# Shaping a nanobody against a Nitrospirota UPF0235 protein

The target is the UPF0235 protein E6K63_04520 from Nitrospirota: MSRSSVRDSPEGAVLTVQVQPKAARTEYMGTHGDALKFRVAAPPVEGAANEALRSFLAQRFGLSKGAVVVRAGLASRRKQVLLTGVPASLVRDVLPDRPSRSESRGGNRLRDTAV

The starting nanobody, numbered sequentially along its chain, is: EVQLQASGGGLVQAGGSLRLSCAASGRGFLAYVMAWFRQAPGKEREFVTAIIWNGVTSSYTDSVKGRFTISRDNAKNTVYLEMNSLKPEDTAVYYCATRRLRGLEGLPRPEEYDYWGQGTQVTVSS

Predicted complex (target, then binder):
Amino acid sequence: MSRSSVRDSPEGAVLTVQVQPKAARTEYMGTHGDALKFRVAAPPVEGAANEALRSFLAQRFGLSKGAVVVRAGLASRRKQVLLTGVPASLVRDVLPDRPSRSESRGGNRLRDTAV
Amino acid sequence: EVQLQASGGGLVQAGGSLRLSCAASGRGFLAYVMAWFRQAPGKEREFVTAIIWNGVTSSYTDSVKGRFTISRDNAKNTVYLEMNSLKPEDTAVYYCATRRLRGLEGLPRPEEYDYWGQGTQVTVSS
């Protein structure tokens, strides 16, 4: 289950994602079938769910938003998402199959860097 | 469960250098934020620096910027603090600490860290 939802590639981890839009908050729901399920707080406007998902994942992993790329499924609830430079093993640790409440919720809104 | 062992402290003259190490036990080291805090006598524990899984995203308190460098070796489950141009004001017990990665919120806050090493003394003489 979780192995089919996350795989390594030369560019980073590729996630199979299922998105449920129009949620009150963006949160990770665990694995559902062969996908990582997310609820996203986004209006029913094209691209808004993708941006909410990209922001959530970027913040969760300490990435720039440019490092999170929706590679397939731009208009679909089922998407392929690249996390640039991220190993699949890290994804499985940060996004476990059955997350606790803290693992479901979003992280820091601002990224802090040394440079 | 994570156990942290800090080492490398000592006595050094102002302007000198030291390298601290913090070895972590347990699985999943990559998913942990690694940080250094310090505590001088009679003062509160203060944030020094933190680093995440990628080894390049890091944060520093202003008083150590340009002088201290954090790094991590994920193969050895170890984080390092290279301390250069040391000042008497850097005298403290240095603690390594860690928490799970859930974003970068709260990096300077000690209450956000779940596991702490016992510390290593750094003394900088004038």

Every structure and outcome here is a model's prediction, untested by experiment.

## 1. What do S59Y and R102E do to the nanobody?

Predicted affinity decreases sharply. In the starting design, our baseline, CDR2's Ser59 has no stable target contact, while CDR3's Arg102 rests against target Ser102. With a bulkier ring at one site and a reversed charge at the other, the candidate has no reliable pose, and either mutation could be responsible.

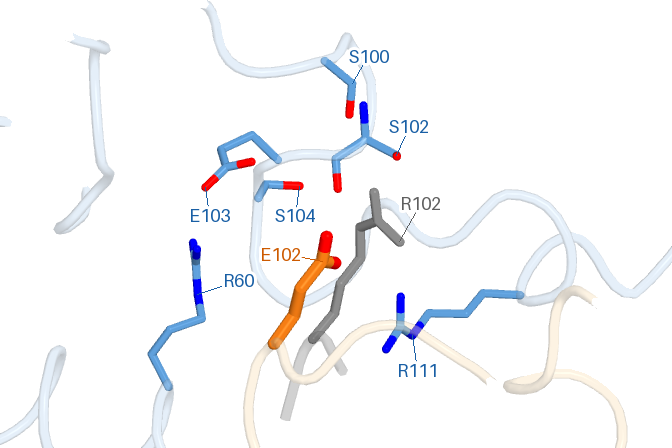
R102E near target Ser102 and Glu103, with the old side chain gray, the new one orange and target residues blue. Dashes in these pictures mark polar contacts in a single prediction; the text goes by what most predictions agree on, which may be fewer bonds.

## 2. How do G28R and L101I fare?

They are expected to hurt. In CDR1, Arg28 leans on target Asp93, which glycine only grazed. In CDR3, Ile101 keeps leucine's contact with target Phe61 and adds Val94. These extra contacts do not explain the decline.

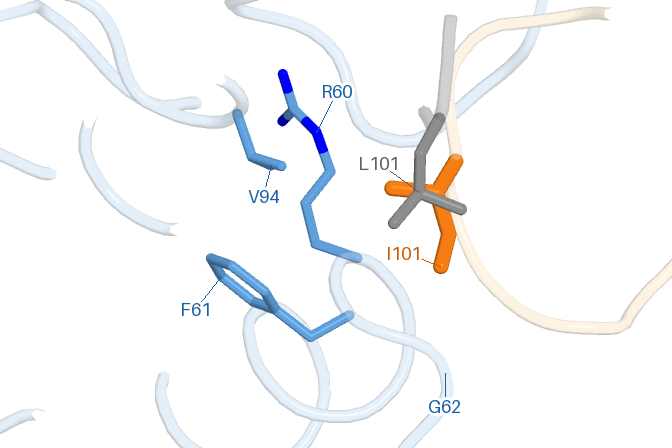
L101I beside target Phe61 and Val94.

## 3. What comes of L30V and L104Y?

Predicted affinity falls steeply, and no convincing pose emerges. In the baseline, CDR1's Leu30 meets target Leu90 and CDR3's Leu104 lies against target Gly62. Valine may have too little reach, or tyrosine too much bulk.

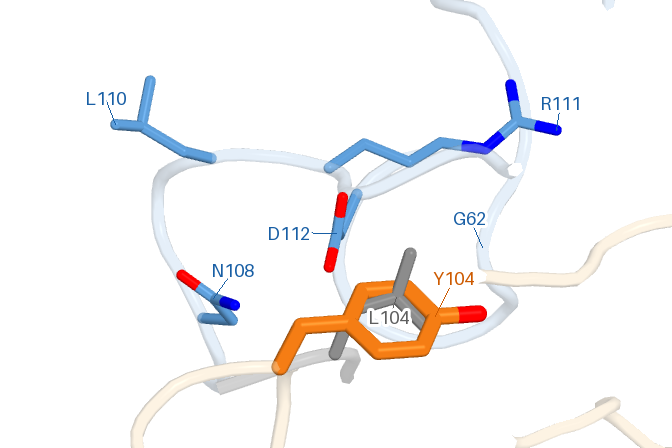
L104Y laid onto the baseline pose near target Gly62 and Asn108.

## 4. Do L30F and S59N help or hurt?

This pair is expected to hurt badly, leaving the binding position uncertain. Phenylalanine remains hydrophobic, but its flat ring may not suit the contact Leu30 makes with target Leu90. Asparagine replaces a serine with no regular contact, though it cannot be ruled out as the cause.

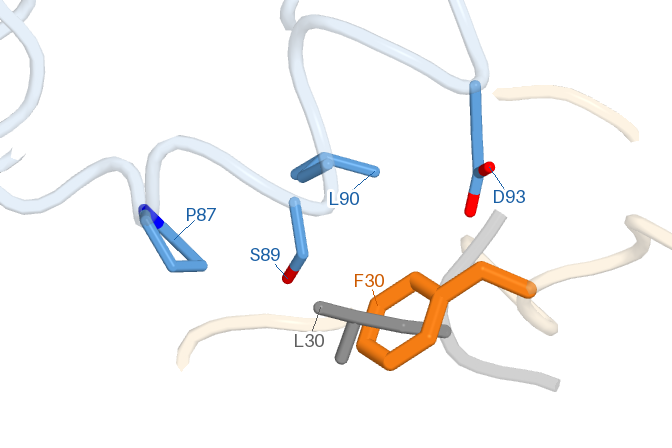
L30F near target Pro87 and Leu90.

## 5. What happens with S59H and G106S?

Predicted affinity decreases. His59, like the serine before it, finds no lasting partner, while CDR3's Ser106 touches target Asn108 where glycine had no stable contact. The pose shifts, and the nanobody's Gly103 loses its backbone hydrogen bond to target Arg60, a possible source of the cost.

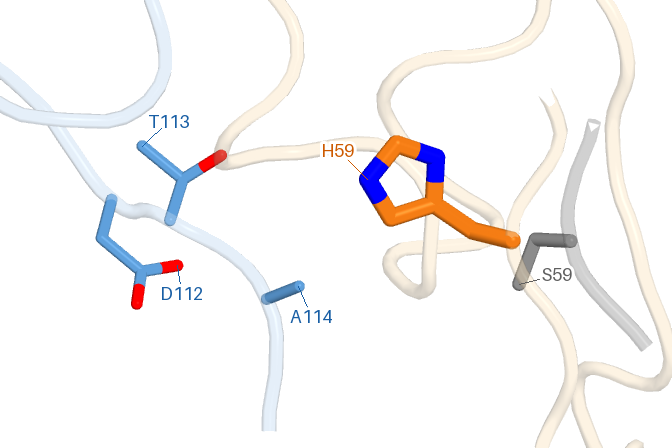
S59H with target Asp112, Thr113 and Ala114.

## 6. How does CDR3 respond to L101T and G103F?

The result is a large drop in predicted affinity, with no dependable pose. Threonine offers less hydrophobic surface than the leucine that meets target Phe61. Phenylalanine adds a ring where Gly103's backbone bonds to target Arg60, and may crowd that close approach.

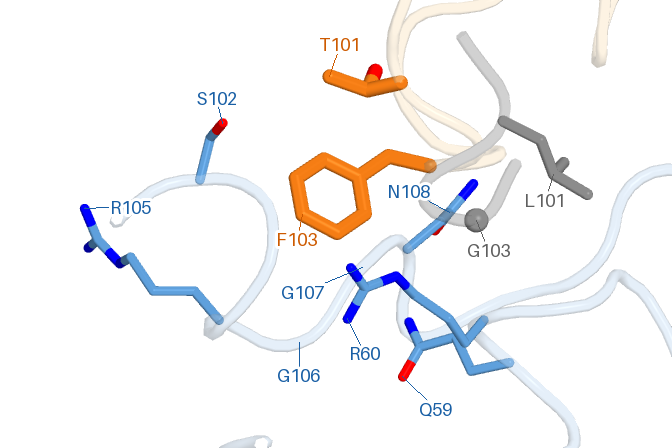
G103F and L101T laid onto the baseline pose near target Gln59 and Arg60.

## 7. What is the effect of R102L and L104I?

Predicted affinity increases, and this candidate becomes the baseline. Leu102 keeps arginine's contact with target Ser102, adds target Glu103 and forms a backbone hydrogen bond with target Gly107. Ile104 stays against target Gly62.

The pose shifts, giving the nanobody's Asp114 a salt bridge to target Arg109. Its Ala31 leaves target Asp93, and its Gly103 loses the bond to target Arg60. The new CDR3 contacts plausibly outweigh these losses, though neither mutation can be credited alone.

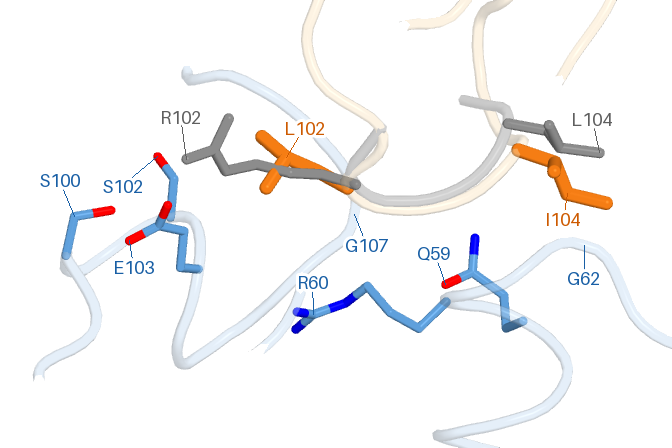
R102L and L104I among target Gly62, Ser102, Glu103 and Gly107.

## 8. Where do E105D and P108D lead?

They are expected to help, and both join the baseline. CDR3's Glu105 only brushed target Gln59 and Asn108, whereas Asp105 hydrogen-bonds to that glutamine, perhaps because its shorter side chain places the carboxylate better. Asp108, like proline, has no persistent contact, but could alter the loop's shape. The nanobody's Leu101 also reaches target Val94.

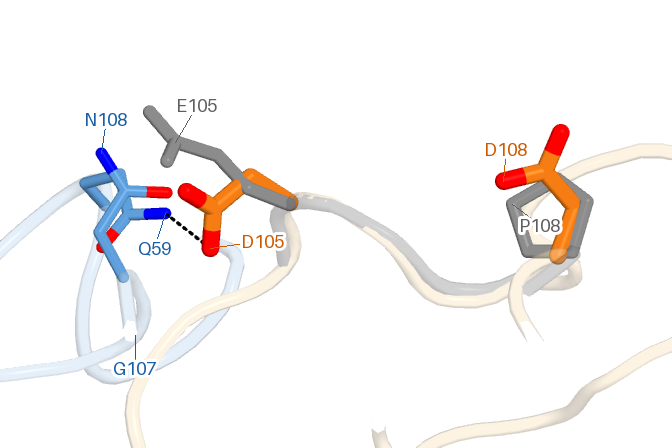
E105D and P108D with target Gln59, Gly107 and Asn108.

## 9. What about L30I and G103K?

Predicted affinity drops far below the baseline, and the pose becomes unreliable. Isoleucine branches closer to the backbone than leucine, which could spoil the fit with target Leu90. Gly103 now only skims target Gln59, Arg60 and Gly107, but lysine would bring bulk and positive charge near that arginine.

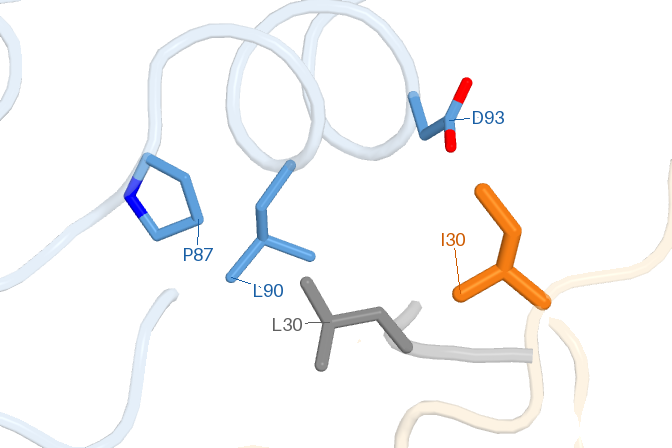
L30I laid onto the baseline pose near target Leu90 and Asp93.

## 10. How do L102N and D105L compare with the baseline?

They are expected to hurt considerably. Leu102 lay along target Ser102, Glu103 and Gly106 and bonded to Gly107; the polar Asn102 instead hydrogen-bonds to target Arg60. Leu105 cannot make aspartate's side-chain bond and merely grazes target Gln59.

The nanobody's Arg100 also loses a salt bridge to target Glu103. Its Gly103 regains the bond to target Arg60 and its Trp53 touches target Leu63, apparently without compensating.

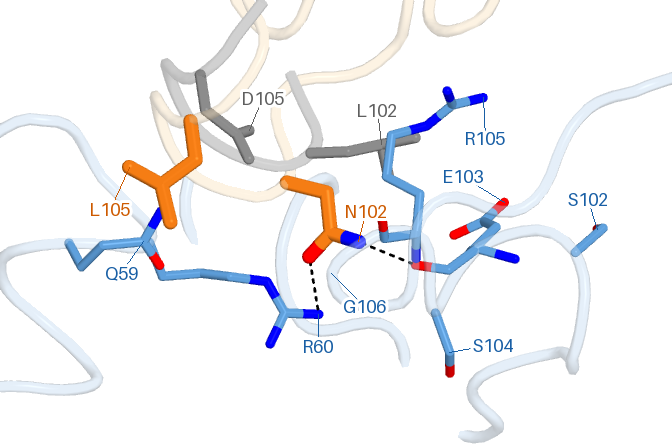
L102N and D105L near target Gln59, Arg60 and Glu103.

## 11. What follows from G103I and E112G?

A large decrease in predicted affinity follows, with no credible pose. Isoleucine may crowd the loop at Gly103 or restrict its bend. CDR3's Glu112 rests against target Arg109 and makes a backbone hydrogen bond with it, and glycine removes the acidic side chain from that pairing.

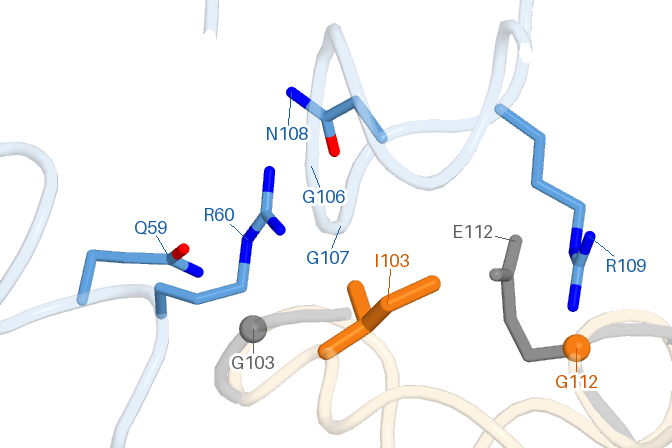
G103I and E112G laid onto the baseline pose near target Arg60 and Arg109.

## 12. What difference do I52S and I104G make?

Together they are expected to hurt severely, and the model cannot place the nanobody with confidence. CDR2's Ile52 and CDR3's Ile104 both cover target Gly62, and Ile104 also forms a backbone hydrogen bond with target Gln59. Shrinking both probably strips away the hydrophobic cover.

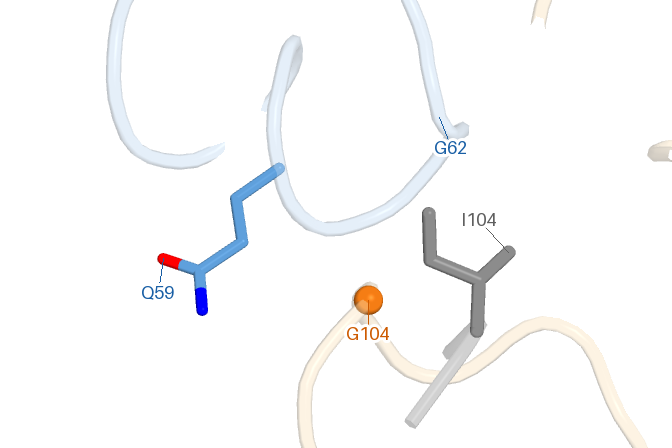
I104G beside target Gln59 and Gly62.

## 13. How do L30Y and R109P play out?

Predicted affinity plunges, with no settled pose. Tyrosine puts a large ring with a polar tip where leucine meets target Leu90. The nanobody's Arg109 has no consistent target contact, but proline could distort CDR3's backbone.

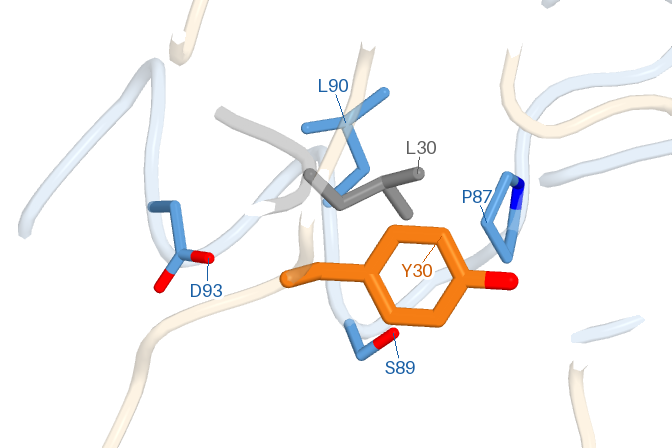
L30Y near target Leu90 and Asp93.

## 14. What do L30P and L102Y bring?

They bring a steep loss of predicted affinity and no trustworthy pose. Proline constrains CDR1 and lacks leucine's reach toward target Leu90. Tyrosine may be too large for Leu102's place along target Ser102, Glu103 and Gly106.

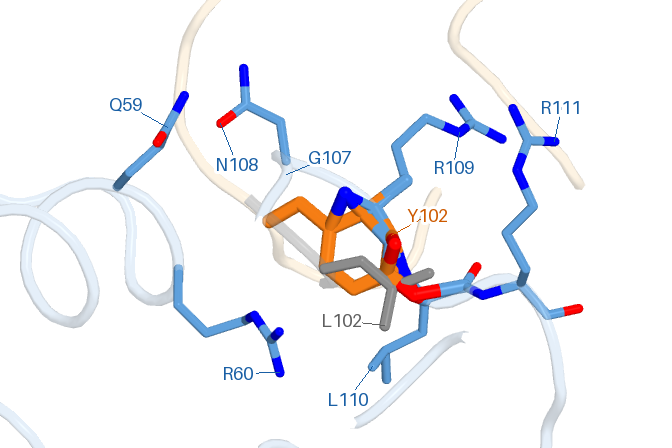
L102Y with target Arg60, Gly107 and Arg109.

## 15. Which way do R27G and L101M move the prediction?

Predicted affinity goes down. CDR1 position 27 has no stable contact before or after, and Met101 retains leucine's contacts with target Phe61 and Val94.

The cost may lie elsewhere. Leu102 touches target Arg109 but loses its bond to target Gly107, while Trp53 leaves target Gly85 and Ile104 leaves target Gly62. The nanobody's Arg99 also comes near the like-charged target Arg109.

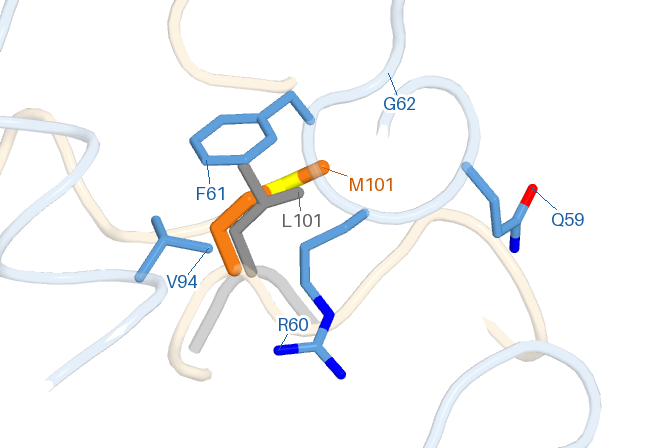
L101M beside target Phe61 and Val94.

## 16. How does the design take W53V and I104Q?

These mutations are expected to hurt greatly, and no clear pose remains. CDR2's Trp53 hydrogen-bonds to the backbone of target Phe61 and spans target Gly85, Val86 and Leu90. Valine has neither that breadth nor a side-chain donor, while glutamine puts a polar group where Ile104 covers target Gly62.

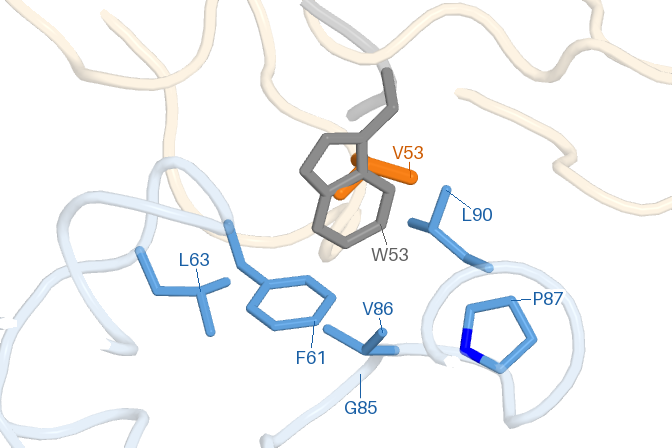
W53V near target Phe61, Val86 and Leu90.

## What does this target want from a binder?

The best design is candidate 8, carrying R102L, L104I, E105D and P108D. Its predicted affinity is far above the start's, and its modelled interface is moderately confident.

Its sequence is: EVQLQASGGGLVQAGGSLRLSCAASGRGFLAYVMAWFRQAPGKEREFVTAIIWNGVTSSYTDSVKGRFTISRDNAKNTVYLEMNSLKPEDTAVYYCATRRLLGIDGLDRPEEYDYWGQGTQVTVSS

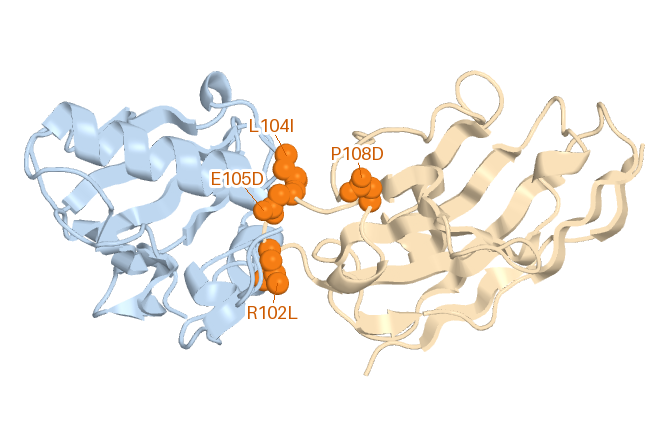
The final complex, with the target pale blue, the nanobody pale orange and side chains that differ from the start as orange spheres.

The predictions favor a hydrophobic center on the nanobody: Leu30 against target Leu90, Leu101 against target Phe61 and Val94, and Ile52 and Ile104 over target Gly62. Trp53 supplies both a broad ring and a hydrogen-bond donor, and Leu102 lies along target Ser102, Glu103 and Gly106.

They also favor matched polar partners in CDR3: Arg100 for target Glu103 and the backbone of Asp93, Asp105 for target Gln59, and the acidic Glu112 and Asp114 for target Arg109.

Mutations always came in pairs, so the warnings are inferences. Every candidate that replaces the nanobody's Leu30 or Gly103 loses a reliable pose, even with another hydrophobic residue. The predictions also argue against shrinking Ile52 or Trp53, against polar or aromatic residues at nanobody positions 102 and 104, and against removing the side chain at 104.